Substitutions in a minibinder against a DUF4426 protein

The starting design was a 91-residue minibinder modelled against the β-strands of a DUF4426 domain-containing protein from Gammaproteobacteria. All structures and changes in binding described here were computed, not measured.

Target sequence: MKTARVRSMYWVAALCLLALLASTVQANSFEYENYIFHYNALRTDELPAESTQKAGIQRSRNRGMINLALRQKQADGSTTAITAAISASAVNLNNQYRELSLREMRDGDAIYYIGDFPINNQETLRFQINVLPDGASKPFKVQFEKEFFTGP

Starting binder sequence: SPYFSEAALLAFEDVAYELDALLKQENPNIEFELELLEEREDGSFVFKLIVIDGDEVKTYTLIVSITPNGNYAMRDEDDDTPYIFPPRPRQ

Backbone model:
Amino acid sequence: MKTARVRSMYWVAALCLLALLASTVQANSFEYENYIFHYNALRTDELPAESTQKAGIQRSRNRGMINLALRQKQADGSTTAITAAISASAVNLNNQYRELSLREMRDGDAIYYIGDFPINNQETLRFQINVLPDGASKPFKVQFEKEFFTGP
Amino acid sequence: SPYFSEAALLAFEDVAYELDALLKQENPNIEFELELLEEREDGSFVFKLIVIDGDEVKTYTLIVSITPNGNYAMRDEDDDTPYIFPPRPRQ
């Protein structure tokens, strides 16, 4: 009898291998208490046209964006999207500082926050994000950076 | 001095890298000294930070822990707001 056990062993082996490969890939998240904060930063022309149109973002090699999402771990081990008061700023290596305008977006049960901004070639931006989850008494701060390239 | 774990030595380097960037955003001429004081049994680290800004010298005690997915949560001993940041870039 070919059984689920054989298929289960393949899935277990595949998941273990995928987990090992994932451990060598840079994570785009911060885990703090029962929160998982996901982030991504890329040029706006790296997104599918459908995604940028839905978000009202102009595709350009000279524009960057950040995409932020907050999830909360549940007692059963699953996560759920939650809302937060989020503010973001970016600083380049010349200490040029700017506040970023964020907009809340929803896709099904997913909740995310998007901001776009102009970039320069070989510019490293350090993003400083203040997060106050809805229902939380205290905020937390996260920092991440991205080097942008606008050329071919 | 006491023998510190490899994790503590890596944390020292990663914290120093982040502090250099963070403080120099305030004032590019800021200098600092960082000393690892203690590796606690709960896996957190205690640092002494001395910030030198011209004639002003300020001392802080920083509590740093490693998050479940390998980032750092840093706070001033007197401040409950954590500052969360990744390890320094590799290369």

Binder Pro82 and Ile84, just before and within strand 5, formed backbone hydrogen bonds with target Lys141 and Gln143, while their side chains covered a hydrophobic patch of target Phe30, Tyr32, Phe140 and Val142. Nearby, binder Asn69 and Asn71 hydrogen-bonded to the target backbone around Ser29. From helix 1, binder Glu18, Ala21 and Gln25 gathered around target Arg126. Each variant was built on and compared with the template, the best design up to that point.

1. Changing threonine 67 to phenylalanine lowered computed binding. This strand 3 threonine had only grazed target Glu31, a contact too slight to explain the loss, and the variant could not be placed reliably on the target.

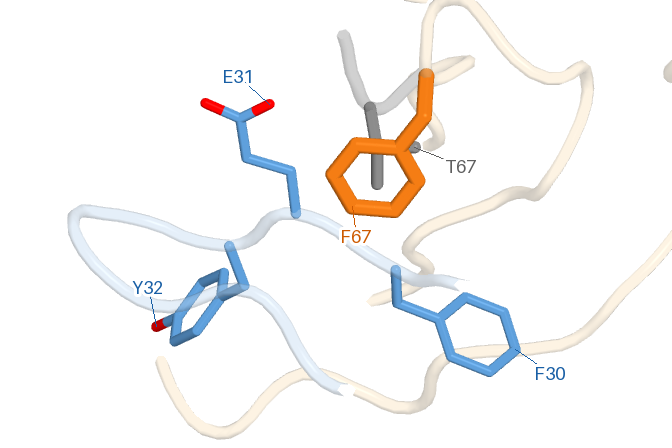
Threonine 67 (gray) to phenylalanine (orange), with target Phe30, Glu31 and Tyr32 in blue. Only one of the repeated predictions is pictured each time, with dashes for its possible hydrogen bonds; the text counts only contacts that most of the models share.

2. The substitution of alanine 21 to serine underperformed in silico. The alanine's methyl group had rested against target Arg126, and with serine the binding geometry became uncertain. Serine is more polar and a poorer helix former, and either property may have mattered.

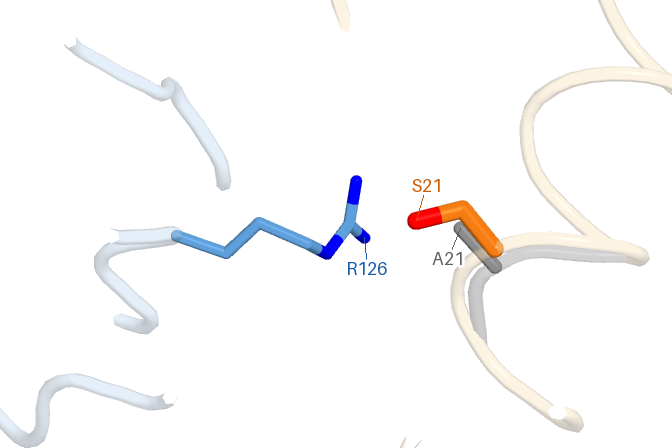
Alanine 21 to serine, overlaid on the template's pose beside target Arg126.

3. Converting tyrosine 83 to glutamate left predicted binding about the same. The strand 5 tyrosine had lain against target Gln143, whereas glutamate hydrogen-bonded to it and formed a salt bridge with target Lys141. Binder Tyr17 gained a hydrogen bond to target Glu145, but binder Ile84 lost touch with target Val142. The gains and losses may have cancelled, and the template kept its tyrosine.

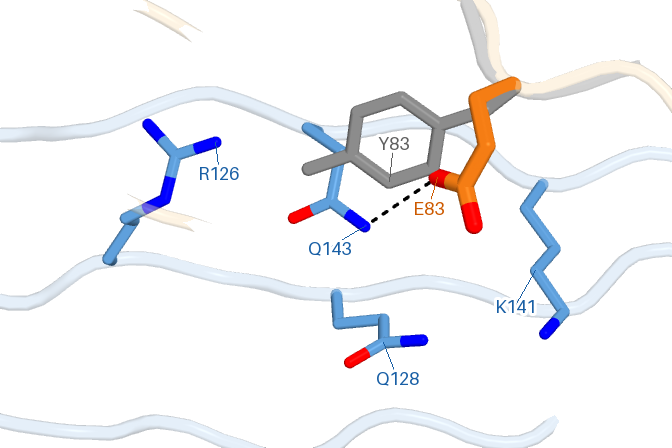
Tyrosine 83 to glutamate, with target Arg126, Gln128, Lys141 and Gln143.

4. The calculation disfavored proline 82 to tyrosine. This loop proline had nestled against target Tyr32 and Phe140 while its backbone bonded to target Lys141. The variant had no dependable placement, perhaps because a compact, rigid residue was needed to lead into strand 5.

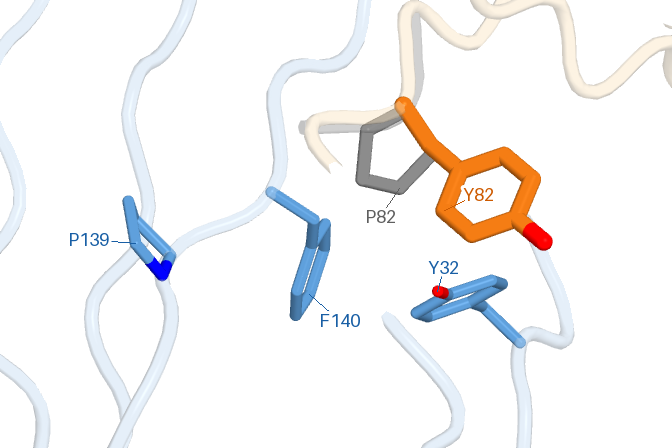
Proline 82 to tyrosine, overlaid on the template's pose with target Tyr32, Pro139 and Phe140.

5. Alanine 21 to histidine came out behind in the prediction. No clear bound arrangement emerged, so it can only be inferred that a polar ring was a poor substitute for the methyl group against target Arg126.

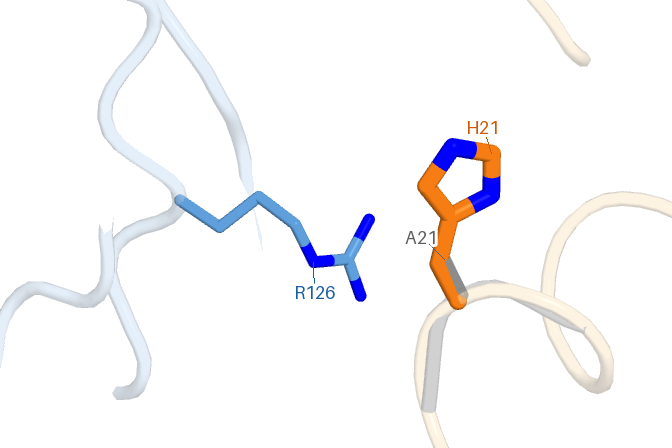
Alanine 21 to histidine, superimposed on the template's pose near target Arg126.

6. With leucine 22 to valine, computed binding went down. The leucine had only brushed target Arg126 and Gln128, and the variant's position was unresolved. Valine's shorter reach or lower preference for helices may have been responsible.

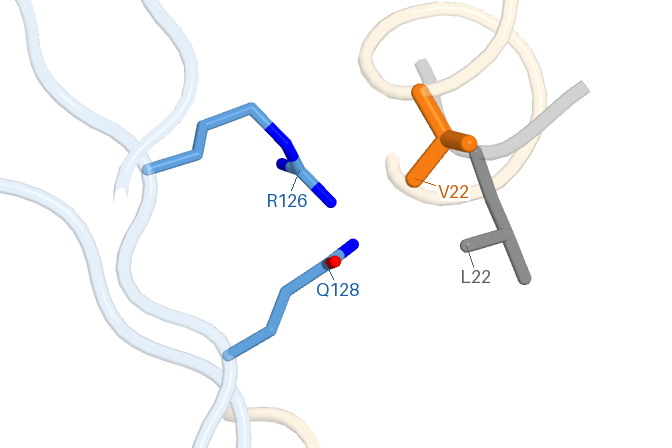
Leucine 22 to valine, overlaid on the template's pose with target Arg126 and Gln128.

7. Alanine 21 to glutamine underperformed in silico, again without a trustworthy model of the complex. Glutamine suits helices, so polarity beside target Arg126 seemed a likelier common cause for the serine, histidine and glutamine results.

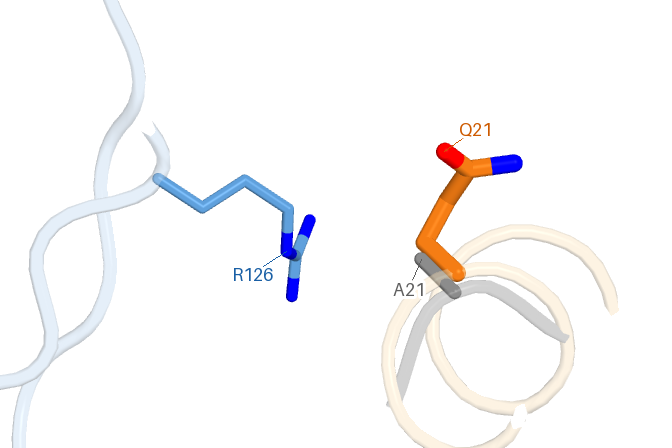
Alanine 21 to glutamine, superimposed on the template's pose beside target Arg126.

8. A variant combining glutamine 25 to methionine, tyrosine 83 to serine, phenylalanine 85 to isoleucine and proline 86 to methionine was disfavored by the calculation. In the template, Gln25 had touched target Val91 and hydrogen-bonded to target Arg126, while the other residues lay against or near target Phe30 and Gln143. The variant could not be positioned with confidence, and no single substitution could be blamed.

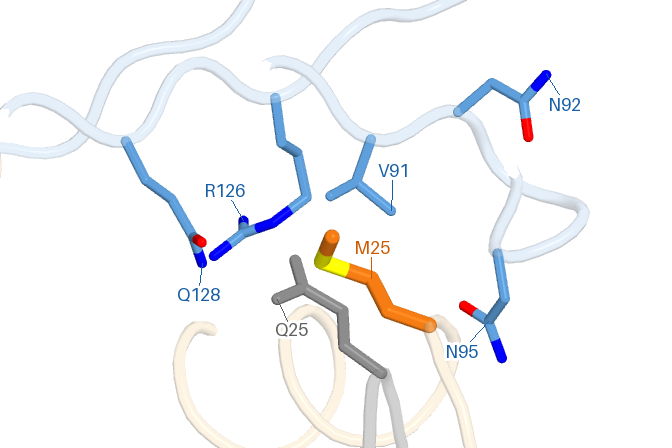
Glutamine 25 to methionine, overlaid on the template's pose with target Val91, Asn92, Asn95, Arg126 and Gln128.

9. Asparagine 71 to tyrosine outperformed the starting design in silico, and this variant became the template. The strand 4 asparagine had bonded to the backbone of target Ser29 and touched Phe30. Tyrosine lay against both and reached target Tyr39, to which it also hydrogen-bonded. The broader aromatic contact apparently outweighed the loss of hydrogen bonds from binder Asn69 to target Ser29 and Glu31, and of binder Ile84's contact with target Val142.

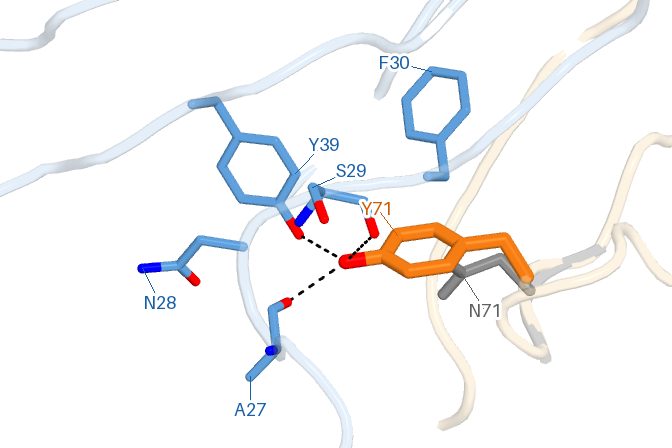
Asparagine 71 to tyrosine, with target Ala27, Asn28, Ser29, Phe30 and Tyr39.

10. With leucine 22 to glutamate, computed binding went up, and the substitution was kept. Where leucine had made only glancing contact, glutamate formed a salt bridge with target Arg126 and a hydrogen bond with Gln128. A carboxylate probably suited this positive, polar surface better than a hydrocarbon did. In addition, binder Glu18 now touched target Gln143, and binder Tyr83 hydrogen-bonded to target Arg126.

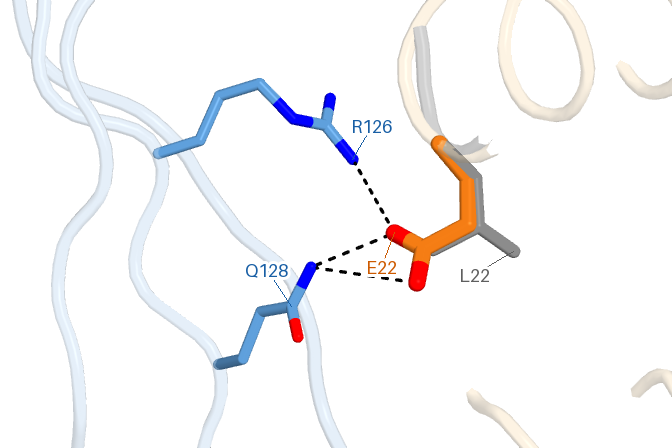
Leucine 22 to glutamate, with the earlier binder overlaid on the new pose beside target Arg126 and Gln128.

11. A variant combining tyrosine 60 to histidine, tyrosine 71 to asparagine, isoleucine 84 to leucine and proline 86 to arginine came out ahead in the prediction and became the template. Leu84 preserved the backbone pairing and aromatic contacts and also reached target Val142. Loop residue Pro86 had scarcely met target Gln143, whereas Arg86 lay along target Phe30 and hydrogen-bonded to Tyr39, a partner that position 71 gave up on reverting to asparagine. Position 60, in strand 3, made no persistent contact before or after.

The binder shifted, and its Asn69 regained contacts with target Ser29 and Glu31 while leaving Phe30. The contacts newly acquired by binder Glu18 and Tyr83 disappeared. Arg86 may have taken over the role of Tyr71, but the gain could be assigned only to the whole set.

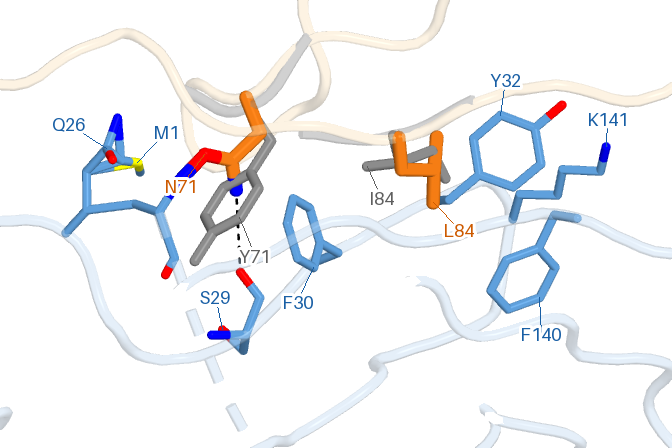
Isoleucine 84 to leucine and tyrosine 71 to asparagine, with target Met1, Gln26, Ser29, Phe30, Tyr32, Phe140 and Lys141.

12. Changing glutamate 18 to arginine sent computed binding sharply down. The salt bridge from helix 1 to target Arg126 gave way to neighboring positive charges, and the binder moved. The new arginine touched target Gln143 and paired with Glu145, which evidently did not compensate.

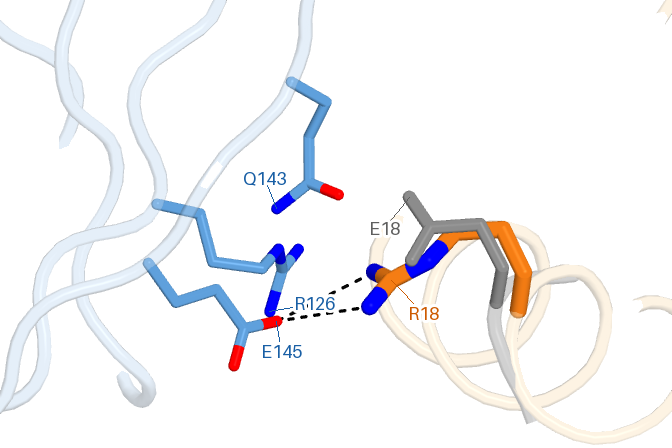
Glutamate 18 to arginine, with target Arg126, Gln143 and Glu145.

13. Together, glutamate 18 to tyrosine, glutamate 22 to arginine, glutamine 25 to glutamate and glutamine 91 to glutamate fell far behind in the prediction. Positions 18 and 22 lost their salt bridges to target Arg126 as the binder shifted. Tyr18 took the place of binder Tyr83 against target Gln143, and Arg22 sat near the like charge of target Lys141. Glu25 stayed against target Val91, paired with Arg126 and bonded to Gln128, seemingly too little to offset the losses. Loop position 91 had no stable contact in either form.

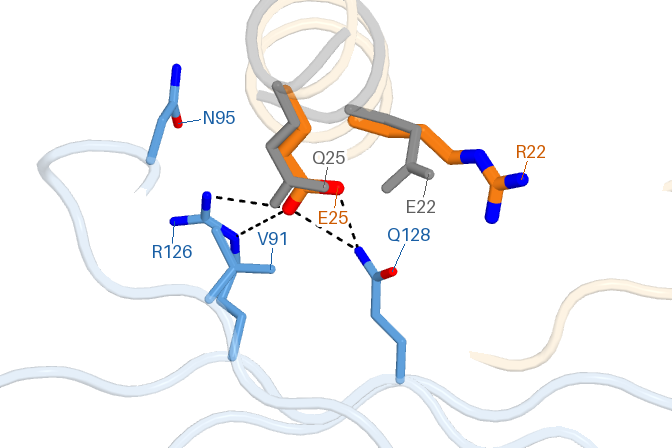
Glutamine 25 to glutamate and glutamate 22 to arginine, with target Val91, Asn95, Arg126 and Gln128.

14. Made alone, glutamate 18 to tyrosine was strongly disfavored by the calculation. Tyrosine again met target Gln143 at the expense of binder Tyr83, while binder Gln25 gained a hydrogen bond to target Gln128. Since neutral and positive replacements both did badly, the missing salt bridge to target Arg126 was the likely cause.

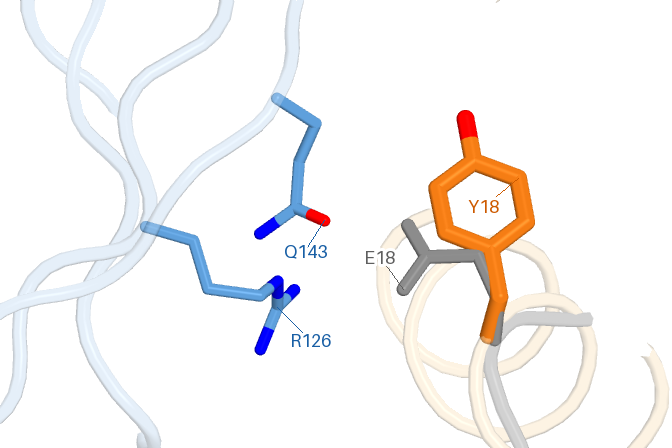
Glutamate 18 to tyrosine, with target Arg126 and Gln143.

15. Phenylalanine 85 to leucine underperformed by a wide margin in silico and left the binder's placement in doubt. The ring had only skimmed target Phe30 and Gln143, so its contacts did not explain the drop. It may instead have supported strand 5 within the binder.

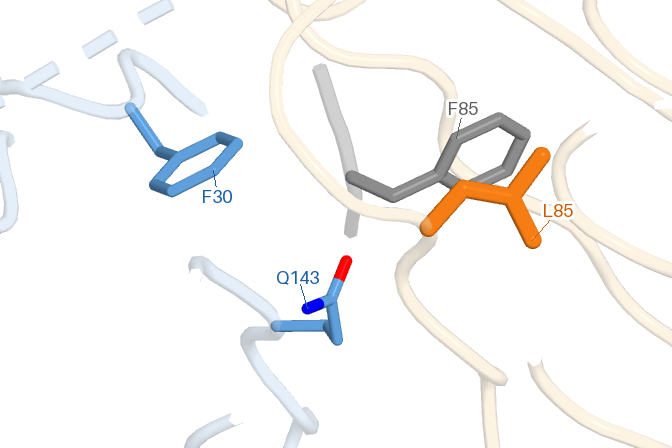
Phenylalanine 85 to leucine, overlaid on the template's pose with target Phe30 and Gln143.

16. Arginine 86 to tyrosine came out far behind in the prediction. Tyrosine still touched target Phe30 but hydrogen-bonded to the Ser29 backbone instead of Tyr39. The binder shifted, gaining bonds from its Asn71 to target Glu31 and from its Tyr83 to target Arg126. However, binder Pro68 and Asn69 lost contacts with that glutamate, and binder Gln25 lost its bond to that arginine, so the cost may have been spread across the interface.

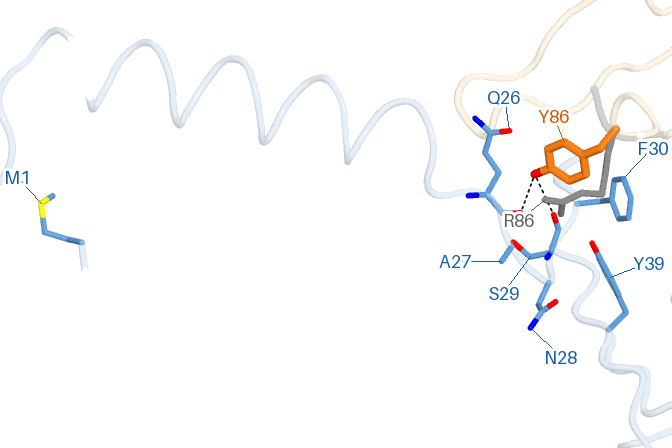
Arginine 86 to tyrosine, with target Met1, Gln26, Ala27, Asn28, Ser29, Phe30 and Tyr39.

17. Alanine 21 to isoleucine was favored by the calculation and retained. In this template alanine hardly reached target Arg126, whereas isoleucine rested against it, although binder Gln25 lost its hydrogen bond there. The polar substitutions, made on an earlier template, had all fallen behind, which suggested that added bulk helped when it was nonpolar.

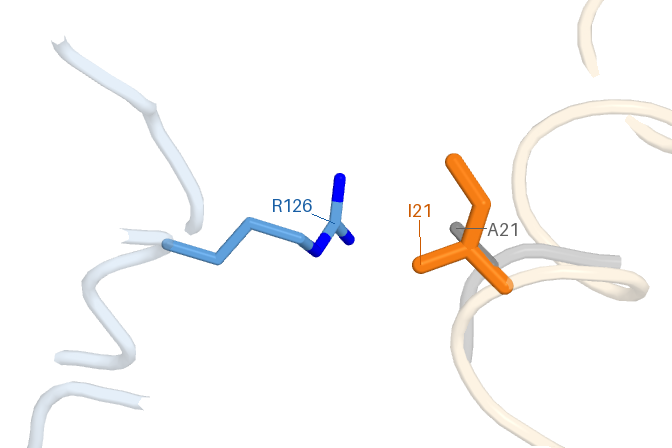
Alanine 21 to isoleucine, with target Arg126.

Variant 17 was the best design overall, far ahead of the start in the prediction and with a confidently modelled interface. It carried isoleucine 21, glutamate 22, histidine 60, leucine 84 and arginine 86 in place of the original residues.

Final binder sequence: SPYFSEAALLAFEDVAYELDIELKQENPNIEFELELLEEREDGSFVFKLIVIDGDEVKTHTLIVSITPNGNYAMRDEDDDTPYLFRPRPRQ

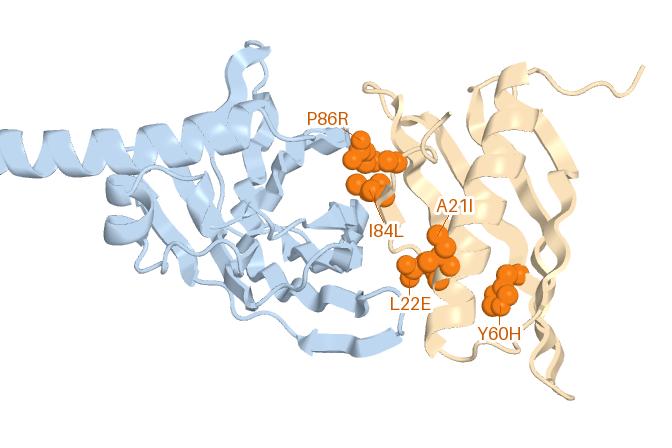
The final complex, with the target pale blue, the binder pale orange and side chains that differ from the start as orange spheres.

Against this target, the predictions favored a binder that paired its backbone with target Lys141 and Gln143 and covered the adjacent hydrophobic patch with proline at 82 and an aliphatic residue such as leucine at 84. Binder Asn69 and Asn71 supplied hydrogen bonds around target Ser29, while Arg86 lay on target Phe30. Around target Arg126, the preferred helix offered glutamates at 18 and 22 with a nonpolar side chain at 21. The calculations argued against removing the acid at 18, bringing positive charge near target Arg126, placing polar residues at 21 or valine at 22, introducing aromatic rings at 67, 82 or 86, and shrinking binder Phe85 despite its slight contact with the target.